Reading the interface between a minibinder and a HEAT repeat protein

The surface this binder covers is a run of helices and adjoining loops on a bacterial HEAT repeat protein. It is rich in arginine and lysine, with acidic and aromatic side chains among them. The 78-residue minibinder meets it with helices 1, 3 and 4 and the loop before helix 4.

Target sequence: MNEYIKSLEQEFSLIKSGFKEEEKRALDDYKSNDKEYVKKLAFLSYESKVYQVRMYGVFLFGYLSDDSDILTFMRDEVSKDDNWRVQEVLAKAFDEYCKNKGYENSISVIDEWLRSDNLNTRRAVTEGLRIWTSRPYFKENPREAIKRIAPLKEDTSEYVRKSVGNALRDISRKFPELISEELKTWNLETREIKQVYKLASRFVVE

Starting binder: MTVVDRADSFADNAKDPELEALFDQIDALKDSDDPGDKARRRELMEQFLEAAEAFLDERGPFNSGYRWIVDYFDEEYS

The two are predicted to dock like this:
Amino acid sequence: MNEYIKSLEQEFSLIKSGFKEEEKRALDDYKSNDKEYVKKLAFLSYESKVYQVRMYGVFLFGYLSDDSDILTFMRDEVSKDDNWRVQEVLAKAFDEYCKNKGYENSISVIDEWLRSDNLNTRRAVTEGLRIWTSRPYFKENPREAIKRIAPLKEDTSEYVRKSVGNALRDISRKFPELISEELKTWNLETREIKQVYKLASRFVVE
Amino acid sequence: MTVVDRADSFADNAKDPELEALFDQIDALKDSDDPGDKARRRELMEQFLEAAEAFLDERGPFNSGYRWIVDYFDEEYS
């Protein structure tokens, strides 16, 4: 296993952009091996100093996230990674969790992560589920998406606020009336909420 | 939502002159069926992705939509 991870480090360190090579390798290895082997591989890969190998590990965590230890590690430890590409993959892995468990069945975890003190944990939810209203459950329940996204409109993190504004903008393409209704409740006193409002209102006619 | 729409969204979020200039060039070619224009648009999108990653490396992870540009580019131009 350690020799395989060293070979991944050599191969993946040459990747300059994107995440598709890491994602494909993770899916192939997940499909071709038993779960206990893949769990060990994921955790050992996540110890790598090579961020592309950590991305590969986080893709594996997403596929294995029915394991509560792995879901907890994503929430609490992967969210601490300083690499922004790893945080993009964490968002994708969270959506993978929700897809596999079912979006309605994931509501309690969604709400838990949205309450986190860690900005990357909150952002993984708001960004990971975009376009929210194209997802099962949320496509028939757009108000349940807005109810979860909109409260973060004044999040202390610009990273989270940008995700919130864009997620609301996505929803406005199919449900402009619901987004207009939400936006009318906002008090536009700060630069931060004005930033989110500008993003969210792009396709809403005044 | 097209790759051009996502590039526009990313550039607007970033407020970066290089990304905005690349977007304008992509947008000018977005509806052309000319093989030369399609090849040039692909090249510009590759440059956009590289510039977006450099921007995020330098300025920190504030932008949403990166994942979608990567996914869409891979589907359309890989």

All structures and binding effects here are model predictions, so experiments might show something different. Each candidate is made from the best design so far, the parent, and compared with it.

The first candidate carries P61L and R67E. Computationally, it binds far less favorably than the parent. The parent's loop residue P61 rests on target W84 and Y159, while R67 in helix 4 lies against target F19 and K92 and hydrogen-bonds to the target backbone. The variant cannot be placed reliably, so the cause stays open.

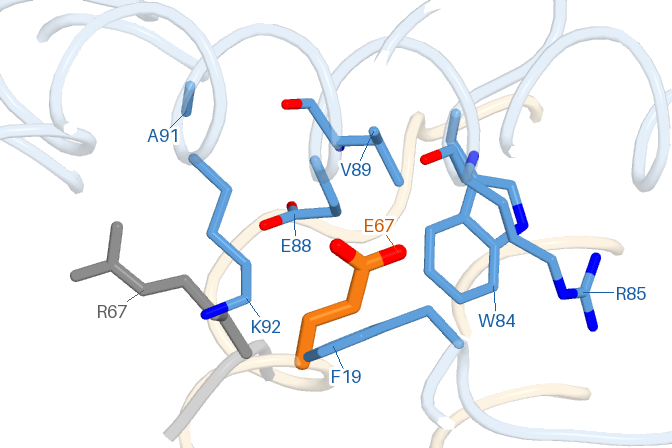
R67E overlaid on the parent's pose near target F19, E88 and K92, with the old side chain gray, the new one orange and target residues blue. Here and below, any dashes link polar atoms that lie close in one sampled model; the discussion ignores those that don't recur across predictions.

With W68M and V70A in helix 4, the predicted association deteriorates. In the parent, W68 covers target R130 and I131, and V70 sits against target G18, F19 and K20. Smaller side chains plausibly fill these spaces less well, though there is no dependable structure to check.

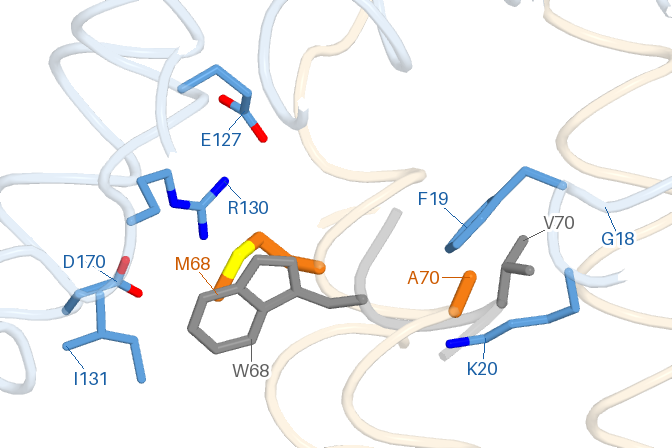
W68M and V70A with target F19, K20, R130 and I131.

With S9W and P61D, the modelled binder grips the target far worse. The parent's S9, in helix 1, hydrogen-bonds to target R169. Tryptophan may crowd that spot, and aspartate may suit the aromatic neighbors of binder P61 poorly, but the variant's placement is uncertain.

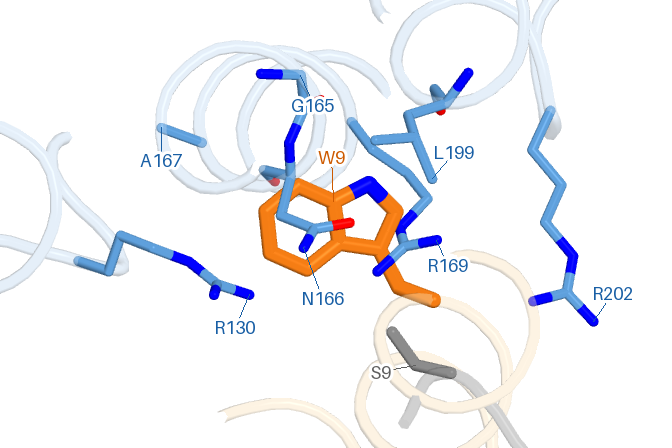
S9W overlaid on the parent's pose near target N166, R169 and L199.

The pair D8E and P61A is expected to leave the complex about as strong as before. Glutamate keeps the salt bridge from binder position 8 to target R202. Alanine only grazes target Y159, while binder R6 gains a salt bridge to target D170. The proline seems dispensable in this combination, and the parent stays.

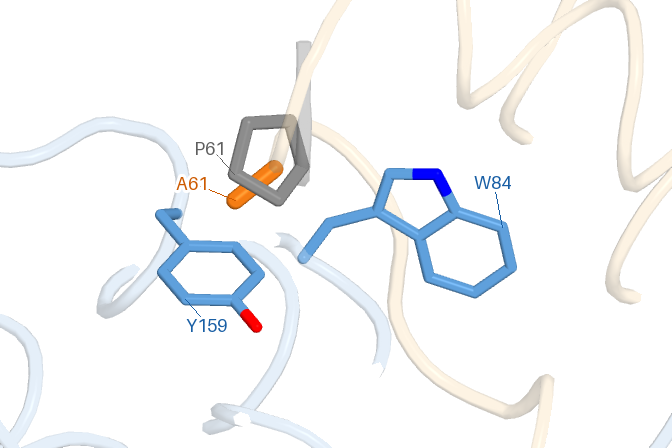
P61A beside target W84 and Y159.

Versus the parent, the candidate with D5Y and R6L is predicted to be much the stronger binder. In helix 1, D5 has no steady partner, whereas tyrosine lies against target R169, D170, R173 and F203 and hydrogen-bonds to that aspartate. Leucine removes a positive charge close to target R130. Added packing, reduced repulsion or both could be responsible, and both mutations carry forward.

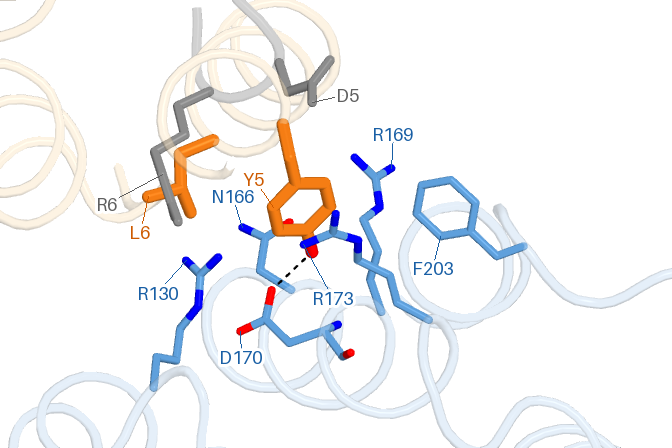
D5Y and R6L with target R130, R169, D170, R173 and F203.

E53Y and D57Y leave the design a far weaker binder in the prediction. Both helix 3 acids form salt bridges with target R85 and touch target W84. Tyrosines remove the charges and add bulk, a likely difficulty, although no trustworthy pose emerges.

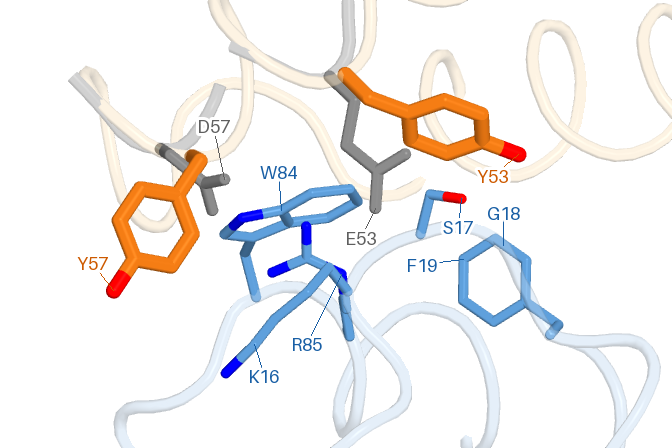
E53Y and D57Y overlaid on the parent's pose near target S17, W84 and R85.

The candidate carrying E53H and D74N computes as far less favorable than the parent. Histidine still hydrogen-bonds to target R85, but loses the salt bridge and the bond to the backbone of target G18. Binder position 74 only brushes target K20 either way, which makes E53H the likelier cause.

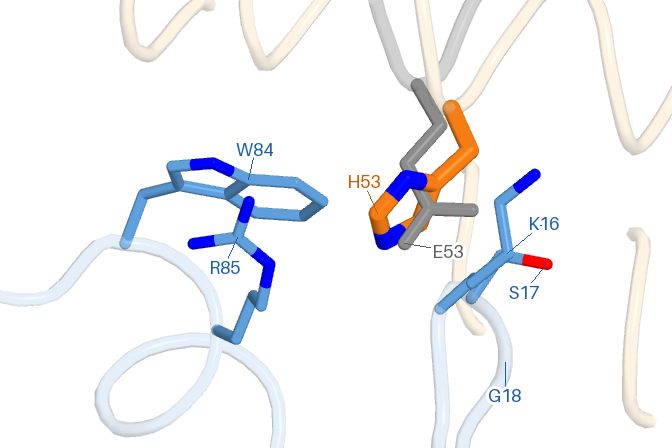
E53H among target S17, G18, W84 and R85.

With N63V and R67K, the modelled association improves. In the loop, valine gives up the asparagine's contact with target S163. Lysine keeps the arginine's salt bridge to target E23 and reaches target F59, while binder P61 settles onto target W84 and Y159. The two effects cannot be separated, and this candidate becomes the parent.

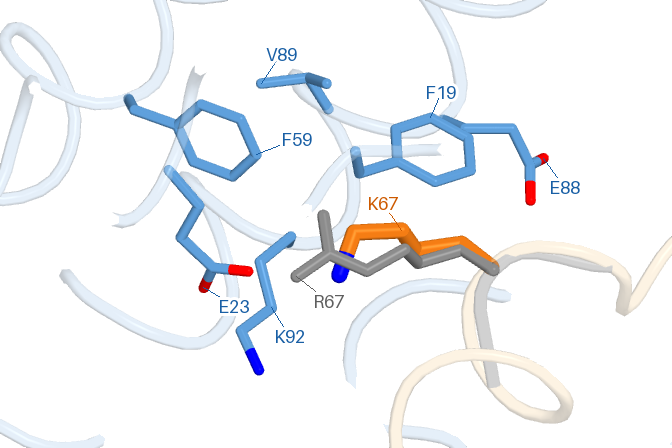
R67K with target F19, E23, F59, E88 and K92.

With W68F and D71S, the binder is predicted to hold the target far more weakly. In this parent, W68 lies against target K92, E127 and G128 and hydrogen-bonds to the glutamate's backbone. Phenylalanine touches only target R130, and serine loses the salt bridge from D71 to target K92. Either loss could loosen helix 4.

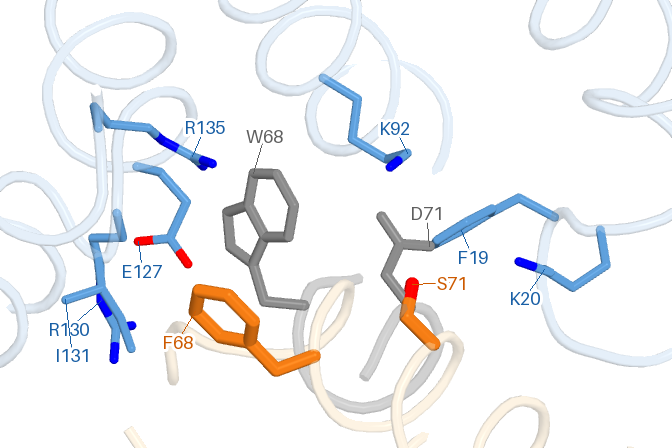
W68F and D71S with target K20, K92, E127 and R130.

Together, E53D and Y72W are expected to weaken the complex. Aspartate keeps the salt bridge to target R85 but no longer bonds to the backbone of target G18, suggesting that length matters as well as charge. Tryptophan also loses the tyrosine's light contact with target I131 and S134, which may contribute.

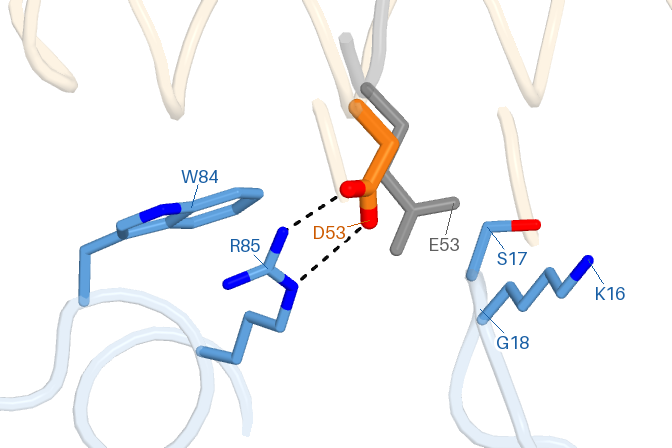
E53D beside target G18, W84 and R85.

Against the parent, the Y5D and L6H variant is modelled as much the weaker binder. Aspartate trades the tyrosine's broad packing for a salt bridge to target R173. Histidine lies on target I131, where leucine skims target R130, and binder D12 loses its salt bridge to target R169. This pair alone cannot show which mutation is costly.

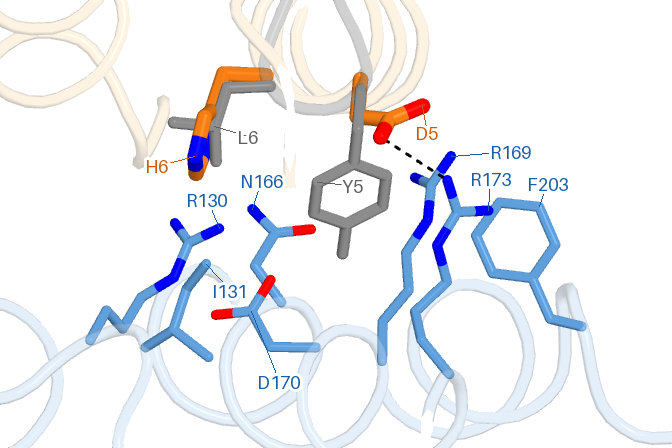
Y5D and L6H with target R130, I131, R169 and R173.

S9W and Y72M leave a far weaker predicted binder, with no reliable placement. They replace the serine that bonds to target R169 and the tyrosine beside target I131 and S134. Both candidates with S9W fare badly, which fits crowding, but each carries another mutation.

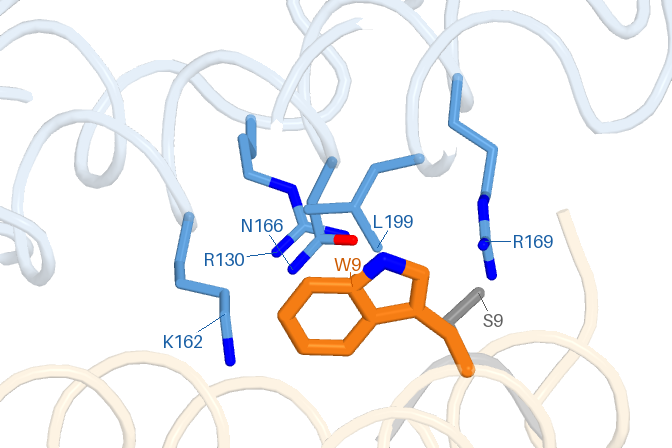
S9W overlaid on the parent's pose near target K162, N166 and R169.

Computationally, the candidate carrying Y72M and D74I binds far less favorably than the parent. The original helix 4 residues make only glancing contacts, Y72 with target I131 and S134 and D74 with target K20. These do not explain so large a drop, and the variant's pose is unresolved.

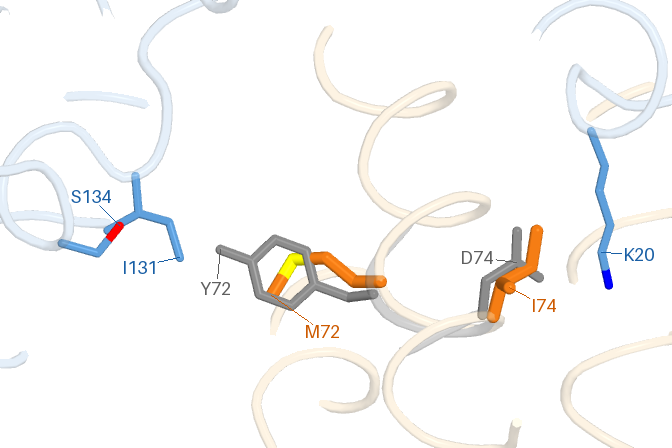
Y72M and D74I overlaid on the parent's pose near target K20, I131 and S134.

With Y5D and F62E, the predicted association improves. Binder D5 forms a salt bridge and a backbone hydrogen bond with target R173, and binder D8 gains salt bridges to target R169 and R173. Loop position 62 stays at the fringe, though glutamate may suit nearby target K162. Both mutations carry forward. Tyrosine at binder position 5 is evidently not essential, and the contrast with Y5D plus L6H suggests that the accompanying mutation matters.

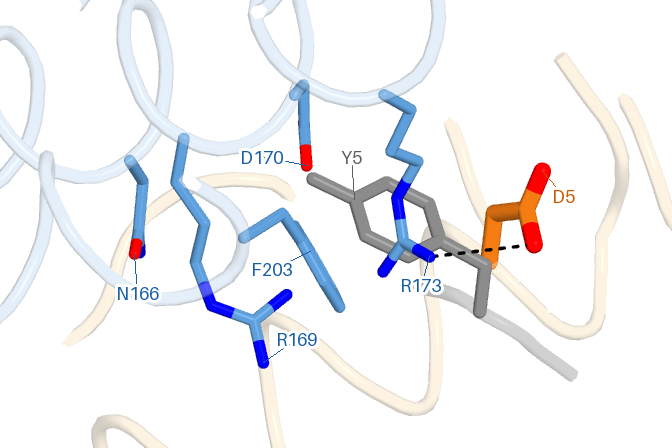
Y5D with target R169, D170, R173 and F203.

With E53N and E62Q, the modelled grip worsens. Asparagine keeps only a hydrogen bond to target R85, losing the salt bridge and the contacts with target S17, G18 and W84. Glutamine remains peripheral near target K162. Both remove a negative charge beside a basic target residue, so both may contribute.

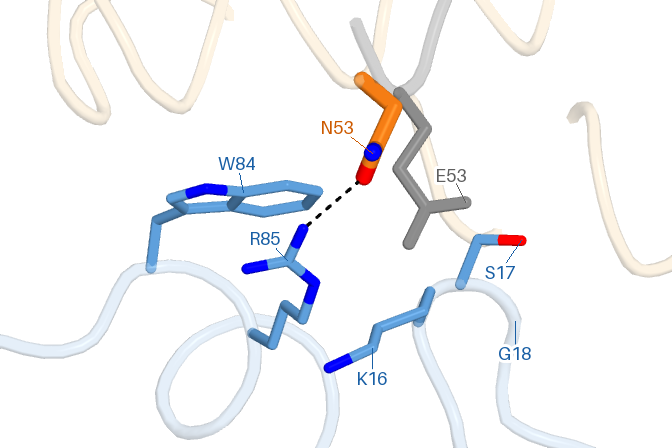
E53N among target S17, G18, W84 and R85.

G65N and V70H are expected to weaken the complex greatly. The loop glycine's backbone hydrogen bond to target E127 disappears with asparagine, perhaps because a side chain distorts the turn. Histidine keeps the valine's contact with target F19 but loses target K20. The parent stays.

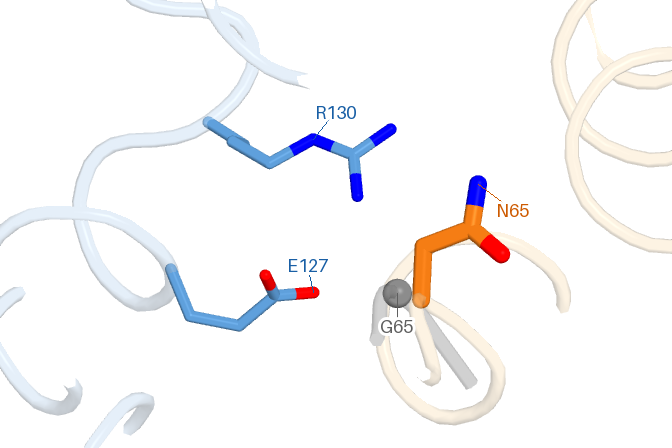
G65N beside target E127 and R130.

The best design overall carries R6L, F62E, N63V and R67K, with position 5 back at its starting aspartate. It is predicted to bind far better than the start, with a confidently modelled interface.

Final binder: MTVVDLADSFADNAKDPELEALFDQIDALKDSDDPGDKARRRELMEQFLEAAEAFLDERGPEVSGYKWIVDYFDEEYS

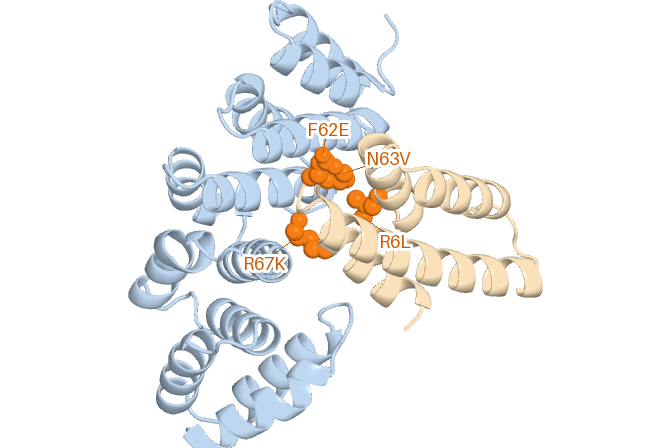
The final complex, with the target pale blue, the binder pale orange and side chains that differ from the start as orange spheres.

The predictions favor acids facing this target's basic patches, though paired mutations make each individual assignment an inference. On helix 1, binder D5, D8 and D12 meet the patch formed by target R169 and R173, alongside a small polar S9. Tyrosine also serves at position 5, and the better designs have leucine at 6. On helix 3, binder E53 and D57 hold target W84 and R85. Glutamate at 53 offers both charge and reach, and every candidate replacing it ranks lower.

In the binder's loop and helix 4, the favored arrangement has E62 and V63, glycine at 65, and lysine at 67 pairing with target E88 and E127. Binder Y66, W68 and V70 supply aromatic and nonpolar packing, and binder D71 pairs with target K20 and K92. The predictions argue against bulk at binder position 9, a side chain at 65, smaller residues at 68, replacing V70 or Y72, and neutralizing the acids that face the target's arginines and lysines.